The target is a DUF86 domain-containing protein from Chloroflexota.

Target sequence: MGEGVKALDAGYLELIKRLVDRLERLSADSTYAHHASGLRGSLLRNIGHIEAGIEVNTTELDQLVEYGFEILRQAAREIGAKR

Starting minibinder: NEEENEEQEYLRRRLRKAISRFLWLIPLLQKIEGAEEEDADEEDDVDEIKEIIELFIIRIAVIIRRLRRNQ

Predicted starting complex, target first:
């Protein structure tokens, strides 16, 4: 019985992987490139735990994901400001 | 029960915030798409913002699925 241990939505894991890839592609000149680097490390560690079947703190993971999306939003704002 | 209600309320707050952030991005895309054609750099910028918006859409879908699972 793979009860709640496998409860993390597969779509969420895929989203987190896509978020990591997108954060990696941020411009080195972006204000948020340094923040993105540290966050990517944290997200990758969580991905590794999930794929290994190790329990993760879901609330903490949600907060990391939210931070990543805020970084992407700010990167988009920077793009819009230069135009 | 009260724990389930708190989880539902937590997810609804996250959903509202994610939607708000998504909606904030739409005018930004419209601004970039409406700018004068300068070169290939504009095309890359539009593609980048579209990718970011797509990720927000997927995030919203994930939160909705979690809400339905917790009913």
């Amino acid at each position: 019985m793979g009860e709640g241990v496998k409860a993390l939505d597969a779509g969420y894991l895929e989203l987190i992987k896509r978020l990591v890839d997108r954060l990696e592609r941020l411009s080195a000149d972006s204000t948020y490139a340094h923040h993105a680097s540290g966050l990517r490390g944290s997200l990758l560690r969580n991905i590794g735990h999930i794929e290994a079947g190790i329990e993760v703190n879901t609330t903490e993971l949600d907060q990391l994901v939210e931070y990543g999306f805020e970084i992407l939003r700010q990167a988009a704002r920077e793009i819009g400001a230069k135009r | 029960n009260e724990e389930e209600n708190e989880e539902q309320e937590y997810l609804r707050r996250r959903l509202r915030k994610a939607i708000s952030r998504f909606l904030w991005l739409i005018p930004l895309l419209q601004k970039i798409e409406g700018a004068e054609e300068e070169d290939a750099d504009e095309e890359d910028d539009v593609d980048e913002i579209k990718e970011i918006i797509e990720l927000f859409i997927i995030r919203i879908a994930v939160i909705i699925r979690r809400l339905r699972r917790n009913q």

All structures, and all effects of a change on binding, were computed rather than measured.

The first candidate changed the binder's Lys17 to Glu and Glu51 to Lys, and was predicted to bind about as well as the start. Position 17 went from a salt bridge with target Glu66 to a like-charge pairing. Position 51 lost its bridges to target Arg22 and Arg25, though the lysine still lay against Arg22. Both reversals look unfavorable, so these bridges perhaps contributed little. The starting sequence remained the working design.

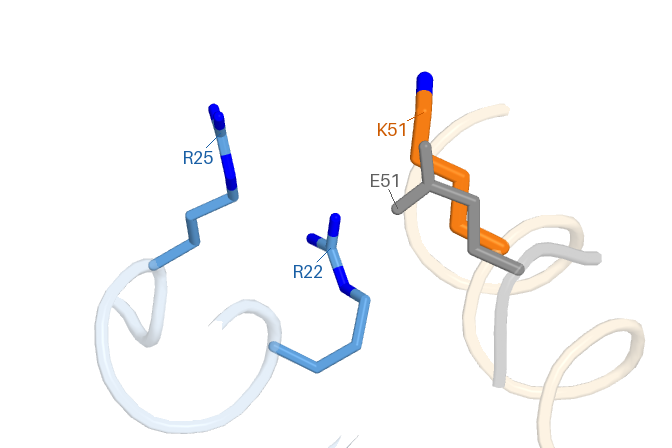
Glu51 to Lys beside target Arg22 and Arg25, with the old side chain gray, the new one orange and target residues blue. Only one of the repeated predictions is pictured each time, with dashes for its possible hydrogen bonds; the description keeps to bonds found in a majority of the models.

Changing Trp24 to Tyr and Asp45 to Lys was predicted to impair binding. Tyrosine still met target Arg73 and Arg77, but offered them a smaller ring. Lys45 kept the contact with target Ile79 while losing the aspartate's salt bridges to Lys82 and Arg83. Either the reduced aromatic surface or a positive charge in that basic patch could have been responsible.

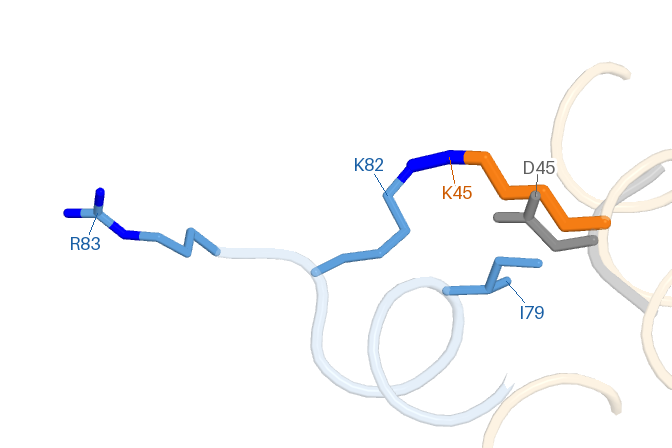
Asp45 to Lys, with target Ile79, Lys82 and Arg83.

With Lys31 to Arg and Glu42 to Val, the modelled interaction stayed about the same. Arg31 preserved the hydrogen bond to the backbone of target Gly80 and added one to that of Arg83. Val42 rested against Arg83, which the glutamate had only grazed. Extra contacts with the target's terminal residue may be worth little, since chain ends are often mobile.

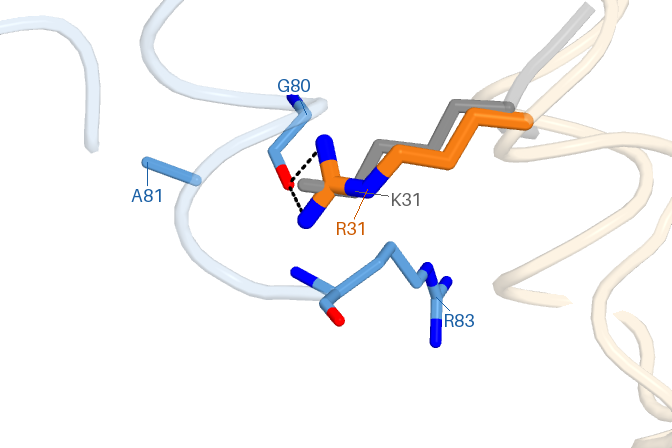
Lys31 to Arg, near target Gly80, Ala81 and Arg83.

A candidate carrying Leu28 to Glu and Ile58 to Leu was predicted to bind worse. Leu28 had covered target Ala76, a small nonpolar surface poorly suited to a carboxylate. Glu28 lay against target Arg77 instead, while binder Trp24 lost that arginine and binder Lys31 lost its backbone hydrogen bond. Position 58 touched target Leu15 either way, making position 28 the likelier cause.

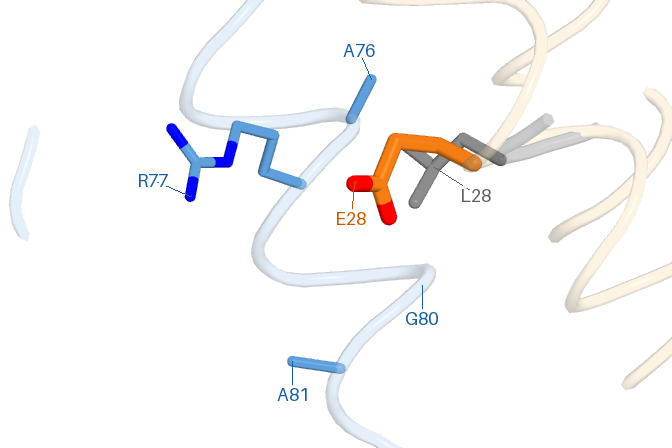
Leu28 to Glu, among target Ala76, Arg77, Gly80 and Ala81.

Glu51 to Phe together with Arg69 to Gly made the design less likely to bind, by the model. Phe51 leaned on target Arg22 in place of the bridges to Arg22 and Arg25, and Gly69 gave up faint contacts with target Ala7 and Asp9. Lys51 had lost the same bridges without an overall penalty, so their loss is an incomplete explanation. The bulky ring, or glycine's tendency to loosen a helix, may have mattered.

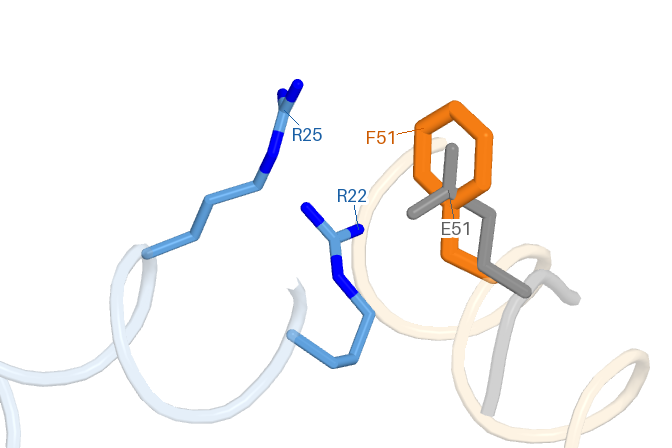
Glu51 to Phe, with target Arg22 and Arg25.

The combination of Lys17 to Glu, Glu48 to Ser, Leu55 to Tyr and Arg65 to Lys was predicted to diminish binding sharply. The binder shifted, and none of the new residues held a steady contact. Gone were the salt bridges from positions 17, 48 and 65 to target Glu66, Arg22 and Asp9, along with Leu55's fit among target Arg18, Arg22 and Phe69. Tyrosine may have been too large there, but its effect was not isolated.

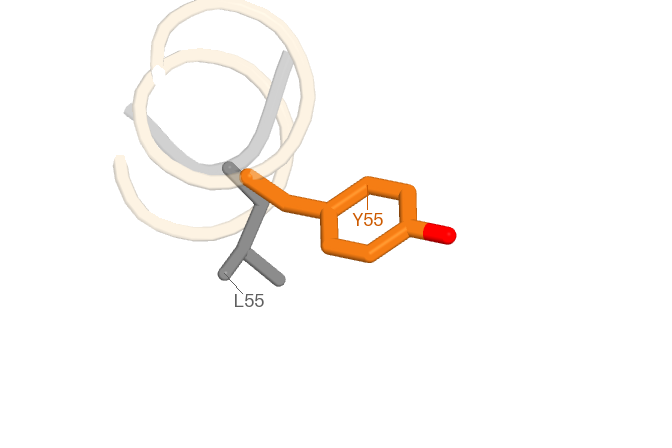
Leu55 to Tyr, with the earlier binder laid onto the candidate's pose.

Next came Glu9 to Arg, Ile32 to Leu, Ile58 to Phe and Arg65 to Ser, which left predicted binding essentially unchanged. Phe58 reached beyond target Leu15 to Glu14 and Arg18, while Ser65 lost the bridge to target Asp9. Position 32 moved from target Ile79 and Gly80 to Arg83, and binder position 9 stayed out of the interface. Gains and losses may have cancelled.

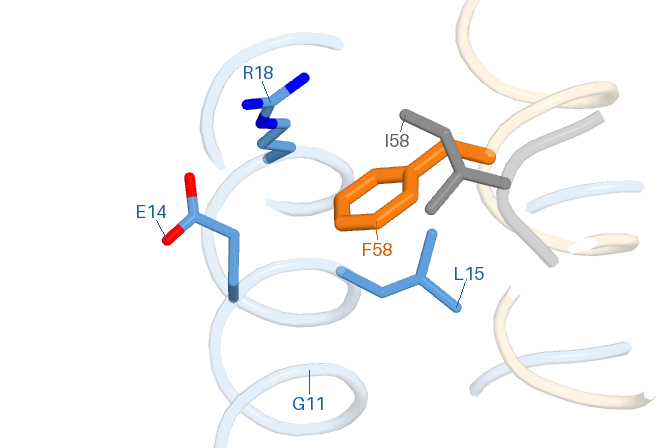
Ile58 to Phe, with target Gly11, Glu14, Leu15 and Arg18.

After Asp45 to Glu and Phe56 to His, the modelled interaction got weaker. Glu45 retained target Ile79 and the bridge to Lys82, but not the bridge to Arg83. His56 still met target Phe69, although a smaller, more polar ring is probably a poorer partner for it. Either change could have carried the cost.

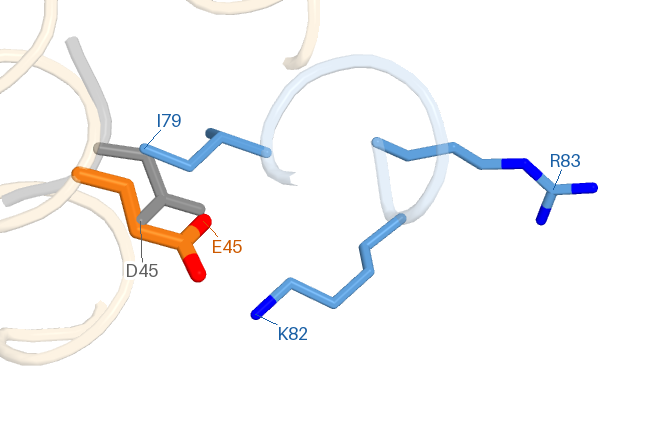
Asp45 to Glu, beside target Ile79, Lys82 and Arg83.

Pairing Trp24 to Phe with Lys31 to Arg was predicted to impair binding. Phe24 remained against target Arg73 and Arg77, while Arg31 this time lost the hydrogen bond to target Gly80. Because Arg31 had been tolerated earlier, suspicion fell on position 24. Both candidates with a smaller ring there fared worse, suggesting that these arginines prefer tryptophan's broad face.

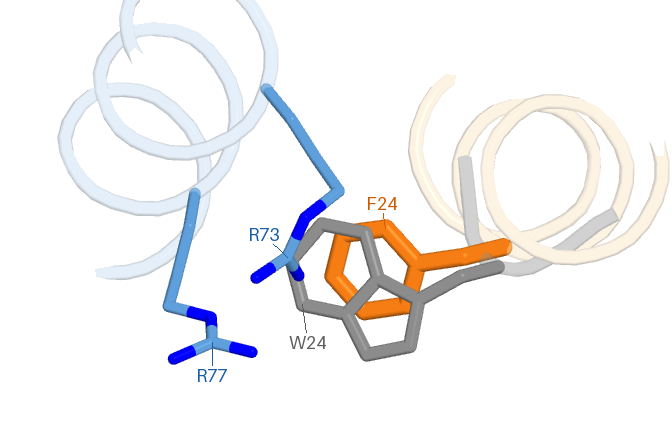
Trp24 to Phe, with target Arg73 and Arg77.

Ile58 to Val plus Arg69 to Asn left the design about as likely to bind, by the model. The shorter valine still reached target Leu15, and Asn69 gave up only glancing contacts with target Ala7 and Asp9. The working design was still the starting sequence.

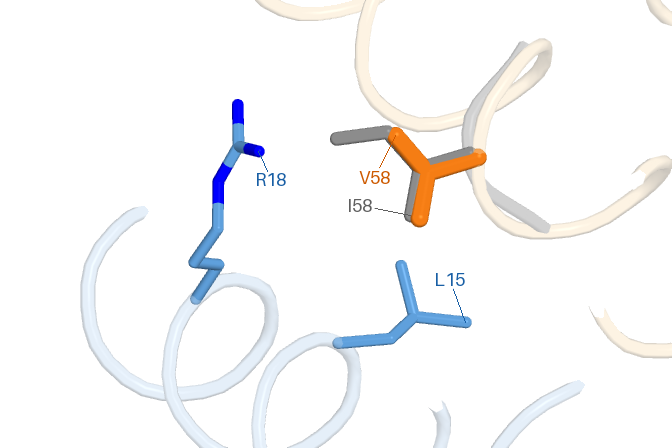
Ile58 to Val, near target Leu15 and Arg18.

Changing Glu42 to Ala and Arg59 to Tyr was predicted to improve binding. Position 42 only brushed target Arg83, before and after. Arg59 had lain across target Leu15, Glu66 and Phe69, whereas tyrosine contacted Leu15, Val65 and Phe69. An aromatic ring plausibly suits that nonpolar patch better than a charged group, though alanine's preference for helices may also have helped. Both changes entered the working design.

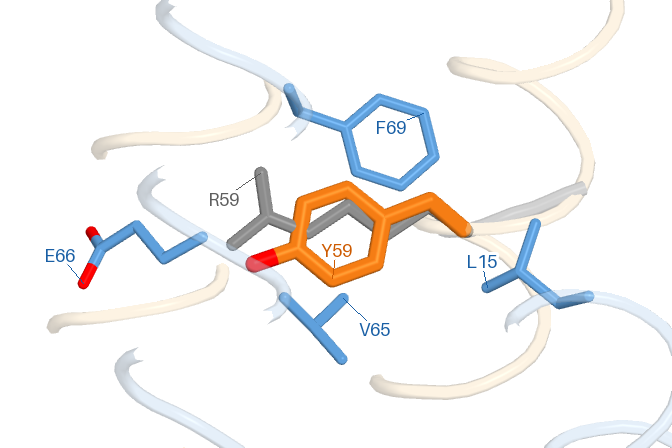
Arg59 to Tyr, among target Leu15, Val65, Glu66 and Phe69.

On that background, Asp41 to Glu and Ile58 to Phe were predicted to leave binding about where it was. Either acid at position 41 merely skimmed target Arg83. Phe58 again added target Glu14 and Arg18 to the Leu15 contact, and again the wider footprint brought no clear benefit. This candidate was set aside.

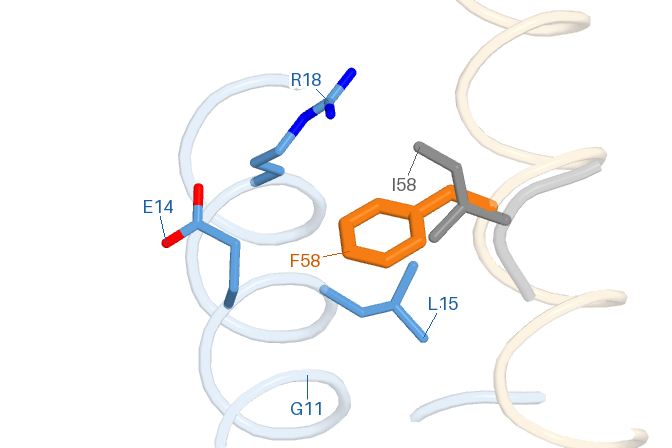
Ile58 to Phe, beside target Gly11, Glu14, Leu15 and Arg18.

With Tyr10 to Arg, Arg14 to Asn, Ala35 to Glu and Ile58 to Phe, the modelled interaction got stronger. Arg10 replaced tyrosine's hydrogen bond to target Asp62 with a salt bridge and also hydrogen-bonded to Thr59. Asn14 stayed against target Glu66 but gave up the bridge to it and the contacts with Asp62. Glu35 formed a bridge to target Arg83 where alanine had made no steady contact, and Phe58 spread over target Glu14, Leu15 and Arg18. Binder Tyr59 also gained a hydrogen bond to target Glu66.

Since earlier Phe58 candidates had been neutral, the new charge pairs are an attractive explanation, although no change was tested alone. All four were carried into the working design.

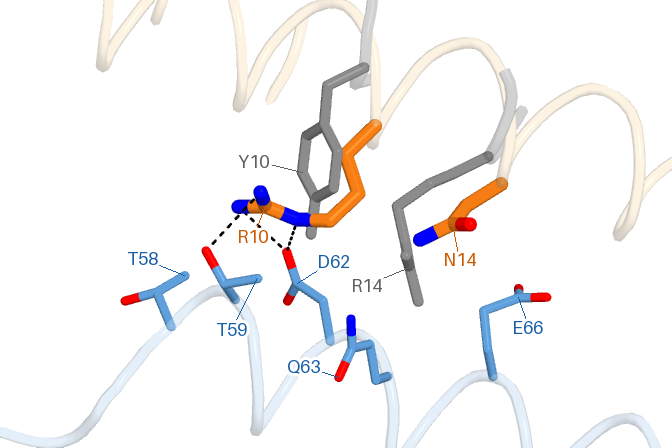
Tyr10 to Arg and Arg14 to Asn, with target Thr58, Thr59, Asp62, Gln63 and Glu66.

A candidate with Asp41 to Pro and Leu55 to Gln was predicted to bind far worse. Leu55 had nestled among target Leu15, Arg18, Leu19, Arg22 and Phe69. The binder now sat differently, with Gln55 only hydrogen-bonding to target Arg18 and the Pro41 backbone to Arg83. A polar amide probably could not replace leucine in that greasy site, and proline may also have disturbed the binder's second helix.

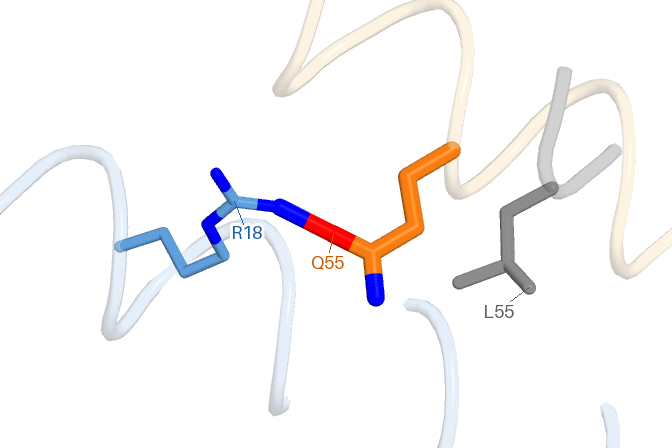
Leu55 to Gln near target Arg18, with the earlier binder laid onto the candidate's pose.

Together, Leu28 to Ile, Glu35 to Asp, Tyr59 to Phe and Arg69 to Glu were predicted to diminish binding. Ile28 scarcely reached target Ala76, and the shorter Asp35 lost the bridge to target Arg83. Phe59 kept the ring's neighbors but lacked the hydroxyl that had bonded to target Glu66, while Glu69 put a negative charge near target Asp9. Each is a plausible cost, and their shares could not be separated.

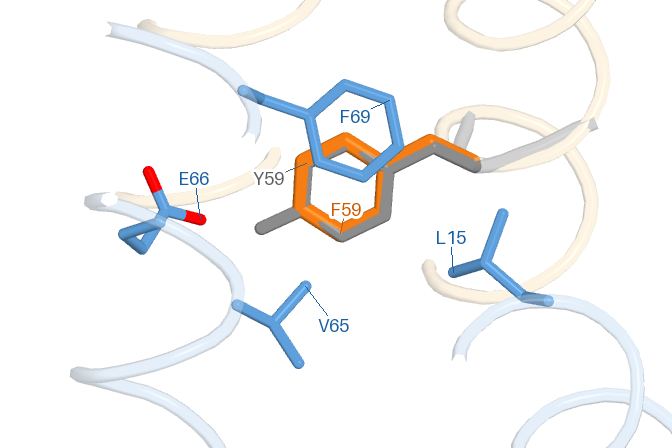
Tyr59 to Phe, with target Leu15, Val65, Glu66 and Phe69.

Glu4 to Asn, Ala42 to Lys, Ile52 to Lys and Asn70 to Ser made the design much less likely to bind, by the model. The binder could not be placed reliably, so its new contacts were unknown. Previously, Glu4 had bridged to target Lys6, positions 42 and 70 had been peripheral, and Ile52 had sat against target Arg22 and Leu72. A lysine between an arginine and a leucine is the most obvious suspect, though that remains an inference.

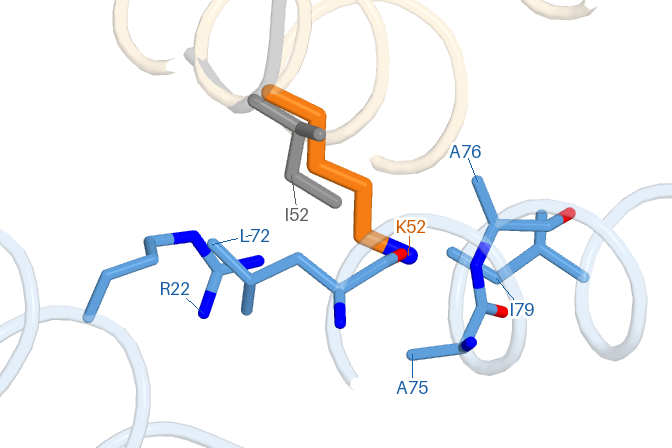
Ile52 to Lys, laid onto the working design's pose, with target Arg22, Leu72, Ala75, Ala76 and Ile79.

Combining Glu7 to Trp with Leu55 to Asp made the modelled interaction weaker. Position 7 had only grazed target Thr58, and tryptophan found no steady partner. Asp55 formed salt bridges with target Arg18 and Arg22 and still touched Phe69, but lost Leu15 and Leu19. Binder Glu48 and Ile52 also lost their hold on Arg22. The new bridges apparently did not repay those losses, and the candidate was not kept.

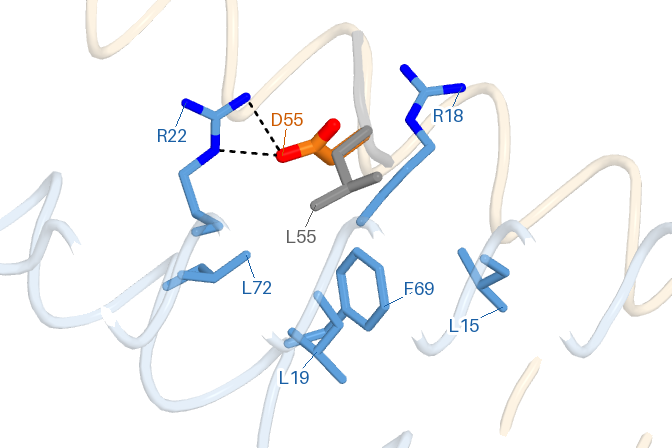
Leu55 to Asp, among target Leu15, Arg18, Leu19, Arg22, Phe69 and Leu72.

The best design overall was predicted to bind better than the start, with a confidently modelled interface. It carried Tyr10 to Arg, Arg14 to Asn, Ala35 to Glu, Glu42 to Ala, Ile58 to Phe and Arg59 to Tyr.

Final sequence: NEEENEEQERLRRNLRKAISRFLWLIPLLQKIEGEEEEDADAEDDVDEIKEIIELFIFYIAVIIRRLRRNQ

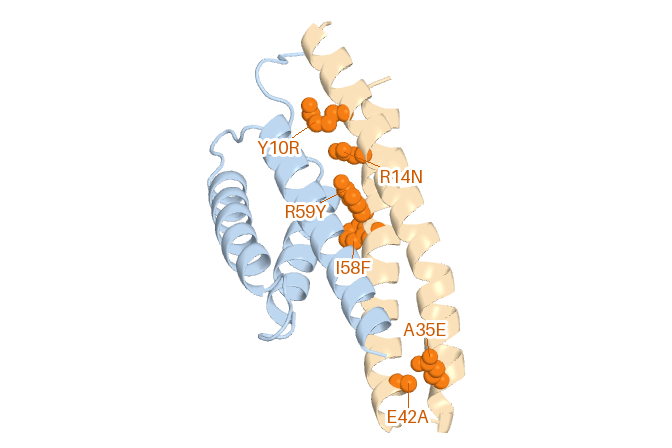
The whole final complex, with the target pale blue, the binder pale orange and side chains that differ from the start as orange spheres.

For this target, the predictions favor a nonpolar core on the binder's second helix: Ile52 against target Leu72, Leu55 among Leu15, Leu19 and Phe69, and Phe56 against Phe69. At position 59 they favor tyrosine, whose ring covers target Leu15, Val65 and Phe69 while its hydroxyl can reach Glu66. On the first helix, they favor Trp24 against target Arg73 and Arg77, and Leu28 over Ala76. Around this core, the preferred design has complementary charges, with Arg10 facing target Asp62, Glu48 facing Arg22, and Glu35 and Asp45 facing Arg83. Position 58 accepted several hydrophobic side chains, and the salt bridges from positions 17, 51 and 65 could be lost in some combinations.

Because changes always came in groups, these assignments are inferred. The predictions argue most strongly against polar, charged or oversized residues at binder position 55 and lysine at 52. They also discourage smaller rings at 24, histidine at 56, and replacing Leu28 or Asp45, even with a close relative.